# Recognition of a charged helical surface on NPY3

A protein surface that mixes acids, bases and nonpolar patches poses a double problem: a binder must cover the nonpolar parts while compensating polar groups for the water they lose. Here a nanobody faced such a site, largely helical, on the phototropic-responsive NPH3 family protein NPY3 of Arabidopsis thaliana. Every structure and binding outcome below came from computation rather than experiment.

Target sequence: DWWVEDLAELSIDLFKRVVSTIRRKGGVLPEVIGEALEVYAAKRIPGFMIQNDDNDDEEDVMEQRSLLETLVSMLPSEKQSVSCGFLIKLLKSSVSFECGEEERKELSRRIGEKLEEANVGDLLIRAPEGGETVYDIDIVETLIDEFVTQTEKRDELDCSDDINDSSKANVAKLIDGYLAEISRIETNLSTTKFITIAEKVSTFPRQSHDGVYRAIDMFLKQHPGITKSEKKSSSKLMDCRKLSPEACAHAVQNERLPLRVVVQILFFEQVR

Starting nanobody: AVQLQASGGGFVQPGGSLRLSCAASGFEFDNYDMNWFRQAPGKEREFVSSISSSGYSTYYADSVKGRFTISRDNSKNTVYLQMNSLRAEDTATYYCAAQWGFEPSEYQYWGQGTQVTVSS

The predicted pose of the binder on its target:
């Protein structure tokens, strides 16, 4: 670990040469290479470890872009070599410093492989200036799509179904929480976008649909101007039979829900 | 059974620090916003701080802004309140509460409280 901190003092060109030499010789685990990259990034990229403010240092953008693209090119291919959190910080920086599309796509692919390790806060990535929303929702859609694509490939290859189900359950919980949080924040979030994201994980296993219900409720509360048709479409995202007794008790008194949904909940509570 | 077990209170001198913890069980902690309230003798219970279910959004009463920090660890089903620069008026029993939404009137579960006493 001490030599990892010493390497962070090097120029990017020297750092790349030294790390490349270490990798060619072997005997150093990919995880150690990943650590070296993370320490280097933390020291050399302004604000990397702490959420950036909205104003980047303008004169450094091209230098930081080049440095960041070099670090992305050096990432070991081994899945466990780098954390999801580190990859997301690289993605956030790549948006800020306007890195090329190829680097962003590779980061998105890598994050998709490990999406179940992310937290809701990790997915709150500032949108480009001039956008309709504070946070970039399209980039999150891309990350979910990468996860779905990769899990579908693993299912075709008869990989361990237990591992895939656990990952899907974790991602469902993550996305339910993300939707609840983004609904609270974004007054301009469209019903179409909310439903599109929710539907990507709608078939994933969940212990209950309480999280989905809560996301829907947050959305309805913050978007009181949506139509009856939109309320109906949003409410279809949850399976009322999978609500806990506590969520059912809350939902039956919830004036934001369509009456038909409340009646369905009351009916299913009687049959239980 | 639902339990919210608050701890970490005690006796501290003005300017000192304490960290409160509230361990939750019996419900899906990740689906609830968590809150701290306090009640001094002879006074009504007052809001102190709130943190969203994901941990991303935090809110503070004006009287504690800059001095108190709320946090949560969903893997441990625990919410925390770091209290710095404590003053005599912070003396109270501190309660944690679980809340479904972010409206003040929707508190579902309450803890027993932990006593904080700030005195020279």
């Amino acid at each position: 670990d001490w030599w990892v901190e010493d390497l962070a003092e090097l120029s990017i060109d020297l750092f790349k040469r030294v790390v490349s030499t270490i990798r060619r010789k072997g005997g150093v685990l990919p995880e150690v290479i990943g650590e070296a990259l993370e320490v280097y990034a933390a020291k050399r990229i302004p604000g990397f470890m702490i959420q950036n403010d909205d104003n980047d240092d303008e004169e450094d953008v091209m230098e930081q872009r080049s440095l960041l693209e070099t670090l992305v090119s050096m990432l070991p291919s081994e899945k466990q070599s780098v954390s999801c959190g580190f990859l997301i910080k690289l993605l956030k920086s790549s948006v800020s410093f306007e890195c090329g599309e190829e680097e962003r796509k590779e980061l998105s692919r890598r994050i998709g492989e490990k999406l179940e390790e992310a937290n809701v806060g990790d997915l709150l990535i500032r949108a480009p200036e001039g956008g309709e929303t504070v946070y970039d929702i399209d980039i999150v859609e891309t990350l979910i799509d990468e996860f779905v694509t990769q899990t579908e490939k693993r299912d075709e290859l008869d990989c361990s179904d237990d591992i895939n189900d656990s990952s899907k359950a974790n991602v469902a919980k993550l996305i339910d929480g993300y939707l609840a949080e983004i609904s609270r924040i974004e007054t301009n979030l469209s019903t179409t976008k909310f439903i599109t994201i929710a539907e990507k994980v709608s078939t994933f296993p969940r212990q209950s649909h309480d999280g989905v219900y809560r996301a829907i409720d947050m959305f309805l509360k913050q978007h009181p101007g949506i139509t009856k048709s939109e309320k109906k479409s949003s409410s279809k995202l949850m399976d009322c039979r999978k609500l806990s007794p506590e969520a059912c008790a809350h939902a039956v008194q919830n004036e934001r829900l369509p009456l038909r949904v409340v009646v369905q909940i009351l009916f299913f509570e009687q049959v239980r | 059974a639902v339990q919210l077990q608050a701890s970490g209170g005690g006796f501290v001198q003005p300017g000192g620090s304490l960290r409160l913890s509230c361990a939750a069980s019996g419900f899906e902690f990740d689906n609830y916003d968590m809150n701290w309230f306090r009640q001094a003798p002879g006074k009504e219970r007052e809001f102190v701080s709130s943190i969203s279910s994901s941990g991303y959004s935090t809110y503070y009463a004006d009287s504690v802004k800059g001095r108190f920090t709320i946090s949560r660890d969903n893997s441990k089903n625990t919410v925390y309140l770091q209290m710095n620069s404590l003053r005599a008026e912070d003396t109270a029993t501190y309660y944690c509460a679980a809340q479904w939404g972010f409206e003040p009137s929707e508190y579902q579960y309450w803890g027993q409280g932990t006593q904080v006493t700030v005195s020279s």

Residues are numbered sequentially along each chain, without an antibody numbering scheme.

In the starting model, the binder's CDR1 loop paired Asp30 with target Lys173, and Asp33 with target Arg184 and Arg214. In CDR2, Ser52, Ser54 and Ser57 hydrogen-bonded to target Glu181. CDR3 laid Trp100 and Phe102 against the helical surface around target Arg214 and Met218.

## Polar contacts around target Glu181 and Arg184

Adding S54R and E103Q to the binder was predicted to make binding far weaker than at the start. Ser54 had rested against target Val120 while bonding to Glu181, and Glu103 in CDR3 had formed a salt bridge with target Lys221. The candidate could not be placed reliably, so its new contacts were unknown. Arginine may have been too large for the serine's space, but the loss of the acid could also have mattered.

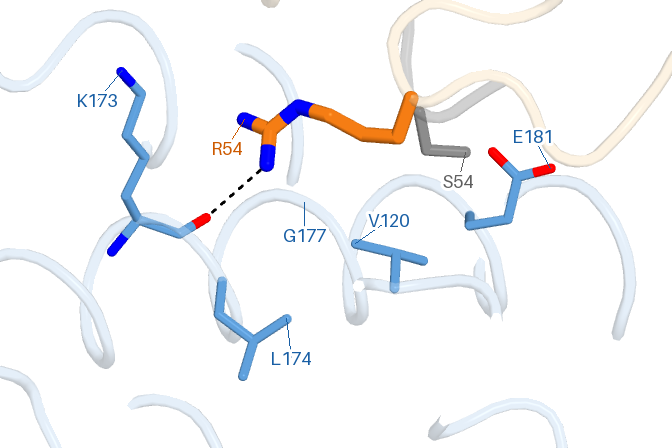
S54R is shown near target Val120, Lys173 and Glu181, with the old side chain gray, the new one orange and target residues blue. Each close-up shows one of several predicted models, with close polar atoms joined by dashes; the text counts only contacts that most of the models share.

The D30Y, D33Q variant probably bound less strongly than the starting design, according to the models. Tyr30 still lay against target Lys173 but could not pair with its charge, and Gln33 lost hold of target Arg184 and Arg214. Hydrogen bonds from binder Ser52, Ser53 and Ser54 also disappeared. Despite new contacts elsewhere, this basic patch seemed to prefer acidic partners.

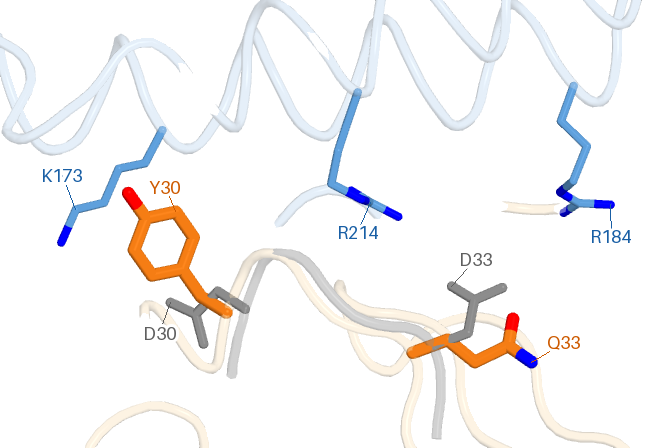
D30Y and D33Q are shown with target Lys173, Arg184 and Arg214.

## CDR3 beside target Met218

The binder bearing F102Y and P104D was predicted to stick better than the starting design, and it became the running best. Like the phenylalanine, Tyr102 lay against target Met218 and Lys221, but it exchanged contact with Arg184 and packing against Gln222 for a hydrogen bond to Gln222. Binder Trp100 also gained contact with target Asp210 and Ala247. Position 104 made no lasting contact in either form, so the added hydroxyl was a plausible, though unproven, source of the gain.

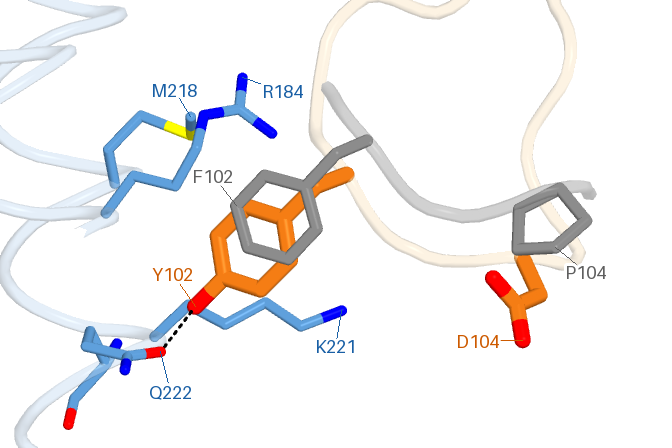
F102Y and P104D are shown with target Arg184, Met218, Lys221 and Gln222.

## The face formed by CDR1 and CDR2

Adding D30W, S52K and S54R was expected to make binding far weaker than that of the running best. These mutations removed the acid facing target Lys173 and hydroxyls bonded to target Glu181, and no dependable arrangement of the complex emerged. Although positive charges might seem suited to a glutamate, long side chains may not have fitted where serines had. S54R had now appeared in both poorly placed candidates, though never alone.

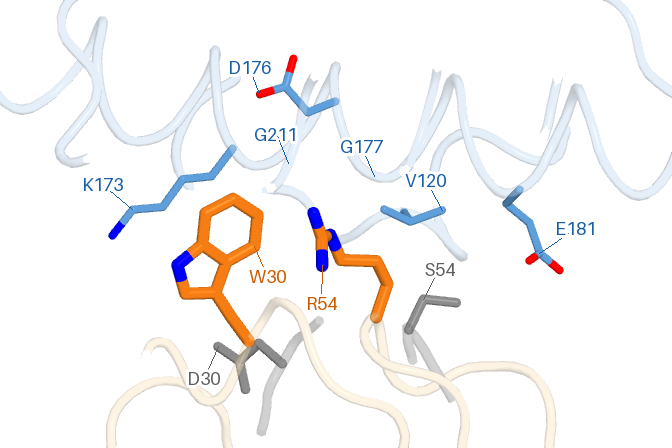
S54R and D30W are shown with target Val120, Lys173, Asp176 and Glu181.

In the models, the D30Q, N31L, S52Y variant probably bound less strongly than the running best. Gln30 only grazed target Lys173, while Leu31 kept its backbone bond to target Arg214 and lay against Asp210 and Gly211. Tyr52 leaned on target Arg184 instead of bonding to Glu181, which also lost its contacts with binder Tyr56 and Ser57. The new packing apparently did not repay the lost polar pairings.

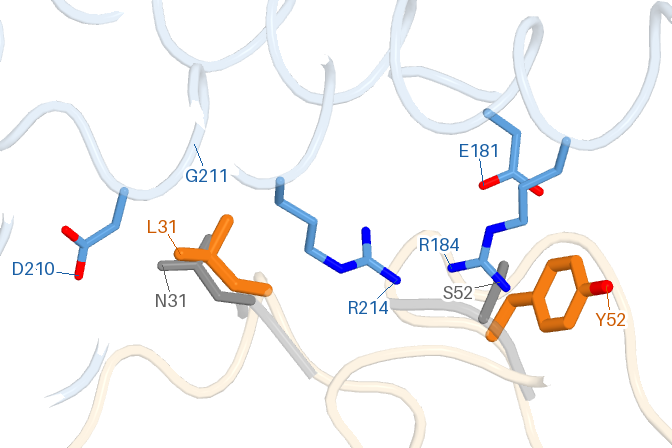
N31L and S52Y are shown with target Glu181, Arg184, Asp210, Gly211 and Arg214.

## The aromatic residues around target Arg214

The binder bearing W100F, Y102W and D104P was predicted to stick far better than the running best, and replaced it. Phe100 retained the tryptophan's contacts with target Asp210, Tyr213, Arg214, Ala247 and His250, including the backbone bond to Arg214. Trp102 left target Gln222 and settled against Ala180, Arg214, Asp217 and Met218, bonding to the Arg214 backbone and, through its own backbone, to Lys221. The restored Pro104 made no lasting contact. This candidate alone could not show which mutation mattered.

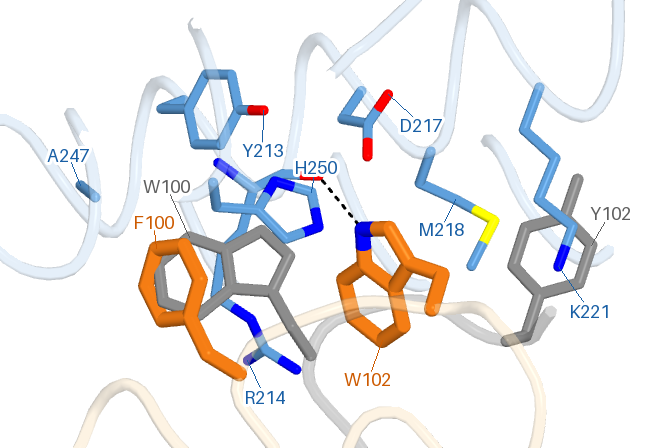
W100F and Y102W are shown with target Tyr213, Arg214, Asp217, Met218 and His250.

Adding W102Y alone was expected to make binding about the same, and the running best stayed. Tyrosine lost contact with target Ala180 but kept the hydrogen bonds and the packing against Arg214, Asp217 and Met218. Either polar aromatic side chain appeared to serve, which suggested that the preceding gain owed more to Phe100 or the restored proline.

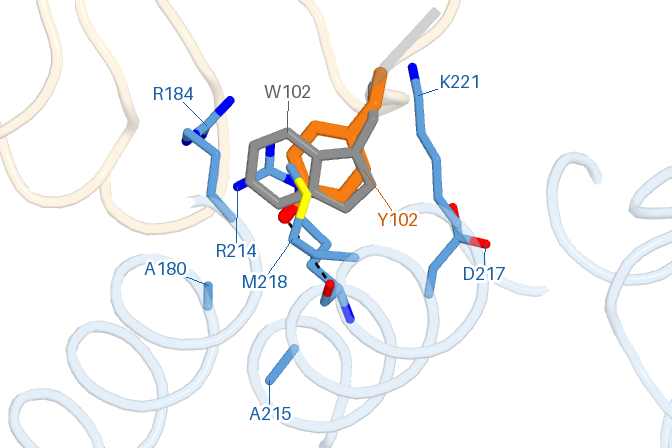
W102Y is shown with target Ala180, Arg214, Asp217, Met218 and Lys221.

The N35G, W102Y variant probably bound about as strongly as the running best, by computation, and was not retained. Position 35 in CDR1 had no persistent target partner as asparagine or glycine, which may explain the tolerance. Tyr102 again bonded to the backbone of target Arg214. Elsewhere, binder Tyr32 gained a hydrogen bond to target Glu246, while binder Glu28 lost its bond to target Ser208.

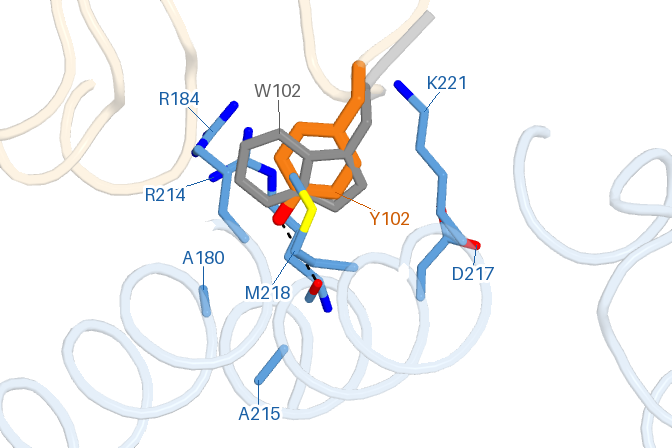
W102Y is shown with target Arg184, Arg214, Asp217 and Met218.

The binder bearing E28Q, F100W and W102Y was predicted to stick far worse than the running best. Gln28 in CDR1 lost the glutamate's hydrogen bond to target Ser208. Trp100 lacked the phenylalanine's contact with target Asp210 and its backbone bond to Arg214. Tyr102 stayed against target Met218, but binder Glu103 lost its salt bridge to target Lys221. Because W102Y alone had been tolerated, suspicion fell on the other mutations. A better fit for the smaller ring at position 100 would explain both this loss and the earlier large gain, although E28Q could have contributed here.

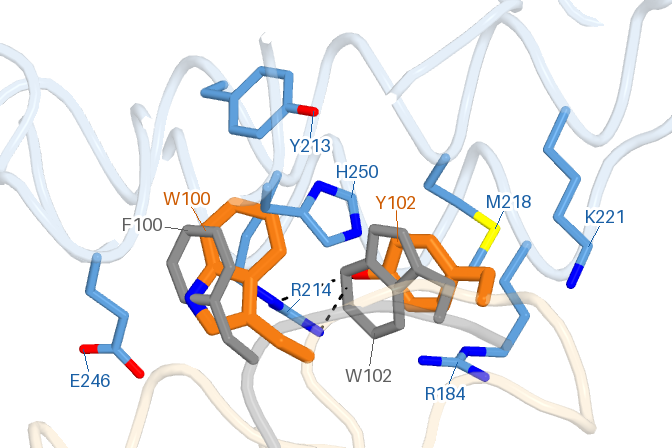
F100W and W102Y are shown with target Tyr213, Arg214, Met218, Lys221 and His250.

## The target helix from Gly177 to Ile185 and its surroundings

Adding N35G, S53H and W102Y was predicted to make binding slightly tighter, and all three passed into the new running best. Whereas Ser53 had bonded to target Arg214, His53 bonded to the backbone of target Gly177 and lay against Gly177, Ala180 and Glu181. Gly35 remained without a partner, and Tyr102 kept the bond to the target's Arg214 backbone while also resting on Arg184 and Lys221. Since N35G with W102Y had been neutral, histidine probably supplied the small gain, perhaps because glycine leaves a helix backbone accessible to a flat, polar ring.

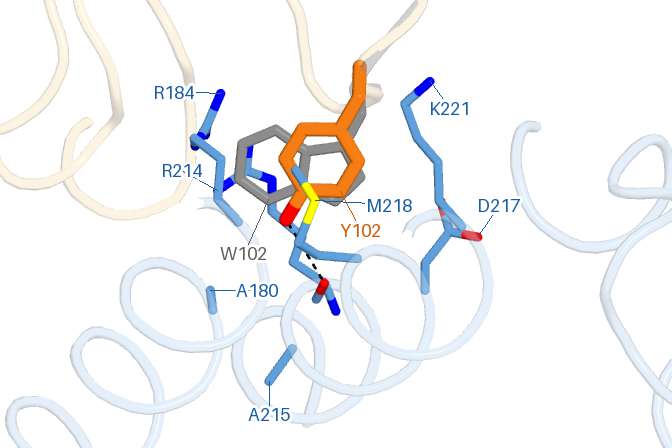
W102Y is shown with target Arg184, Arg214, Asp217, Met218 and Lys221.

The H53S, Y59W variant probably bound about as strongly as the running best in the models, and was set aside. Ser53 gave up the histidine's contacts and returned to target Arg214. Trp59 in CDR2 lay against target Arg184, which the tyrosine had only brushed. The larger ring may have offset a small loss, or the histidine's advantage was too slight to register.

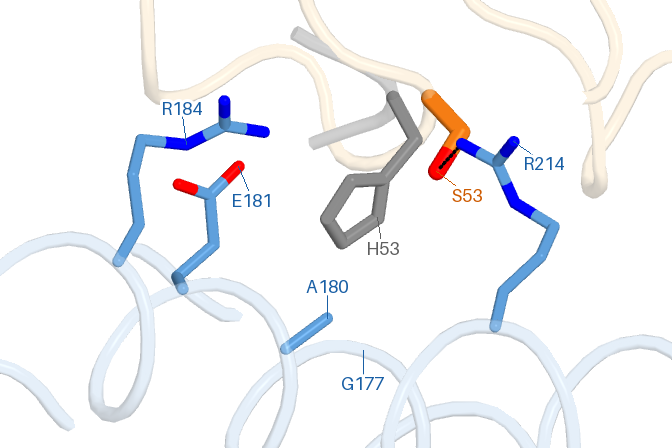
H53S is shown with target Gly177, Ala180, Glu181 and Arg214.

The binder bearing S57Y and G101Q was predicted to stick worse than the running best. Tyr57 replaced the serine's bond to target Glu181 with bonds to that residue's backbone and to Tyr135, and pressed against Arg184 and Ile185. Gln101 in CDR3 bonded to target Asp217 and the Arg214 backbone, where glycine had made scant contact. However, binder Tyr56 lost its hold on target Tyr135, Glu181 and Ile185. The added bulk may have won its contacts by displacing a well-placed neighbor, or the loop may have needed glycine's flexibility.

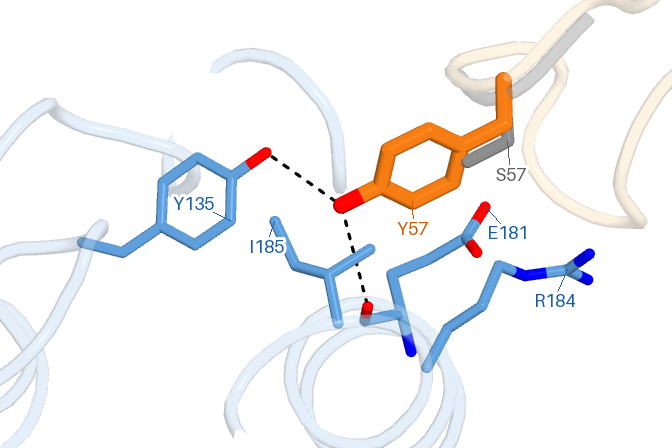
S57Y is shown with target Tyr135, Glu181, Arg184 and Ile185.

Adding H53M alone was expected to make binding far weaker than that of the running best. Methionine touched target Gly177 and Arg214 but lost the histidine's backbone bond and its contacts with Ala180 and Glu181. Serine had been tolerated without those interactions, so their loss seemed an insufficient explanation. A long nonpolar chain may instead have been costly among these polar groups.

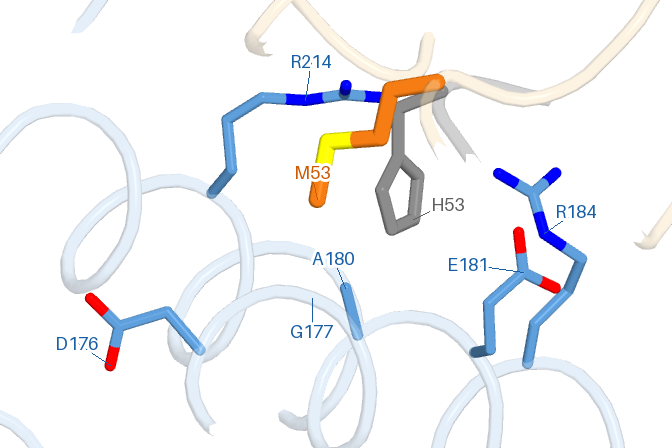
H53M is shown with target Asp176, Gly177, Ala180, Glu181 and Arg214.

The E28D, H53G variant probably bound about as strongly, by computation, leaving the running best unchanged. The shorter Asp28 lost the bond to target Ser208 and only skimmed Lys173. Gly53 made no lasting contact, although binder Tyr59 gained a hydrogen bond to target Arg184. Having no side chain at position 53 thus appeared less costly than having an ill-suited one.

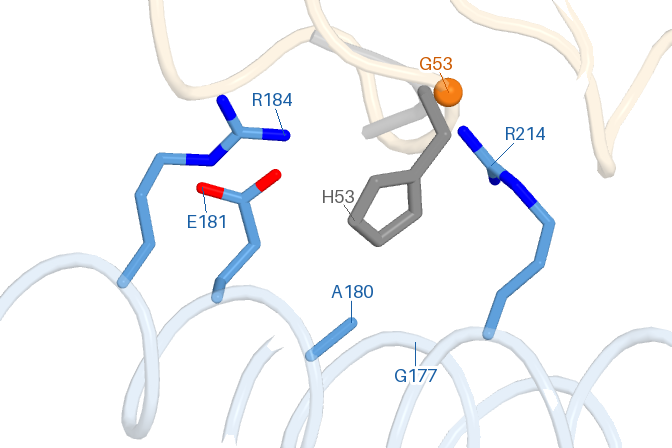
H53G is shown with target Gly177, Ala180, Glu181, Arg184 and Arg214.

## The interface as a whole

The best design overall carried N35G, S53H, W100F and F102Y relative to the start. It was predicted to bind far better than the starting nanobody, and its interface was modelled with confidence.

Final nanobody: AVQLQASGGGFVQPGGSLRLSCAASGFEFDNYDMGWFRQAPGKEREFVSSISHSGYSTYYADSVKGRFTISRDNSKNTVYLQMNSLRAEDTATYYCAAQFGYEPSEYQYWGQGTQVTVSS

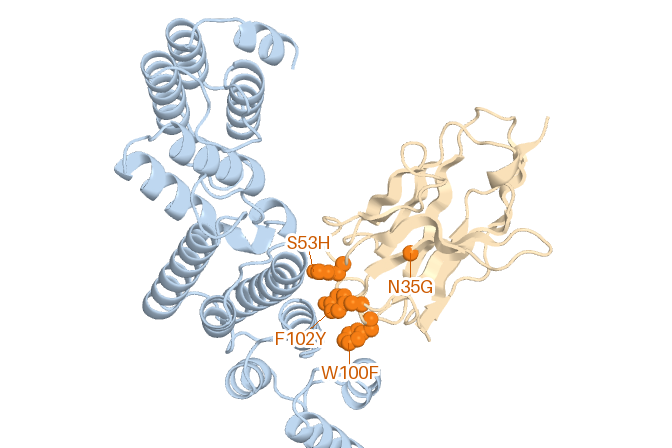
The whole final complex is shown with the target pale blue, the binder pale orange and the side chains that differ from the start as orange spheres.

The predictions favored an aromatic CDR3 around target Arg214. Binder position 100 seemed best served by phenylalanine against target Tyr213, Ala247 and His250, although that mutation was never isolated. Position 102 accepted tyrosine or tryptophan, each able to cover target Met218 and bond to the Arg214 backbone.

Around this core, the favored designs kept acids at binder positions 30 and 33 for target Lys173, Arg184 and Arg214. They also kept serines at 52, 54 and 57 for target Glu181, and Tyr56 beside target Leu124. At binder position 53, histidine held a slight predicted edge, while serine and glycine were tolerated alongside other mutations.

The predictions argued directly against methionine at position 53. On the evidence of combined mutations, they also disfavored neutralizing the CDR1 acids, returning to tryptophan at 100, and putting bulky or basic side chains in place of the serines around target Glu181.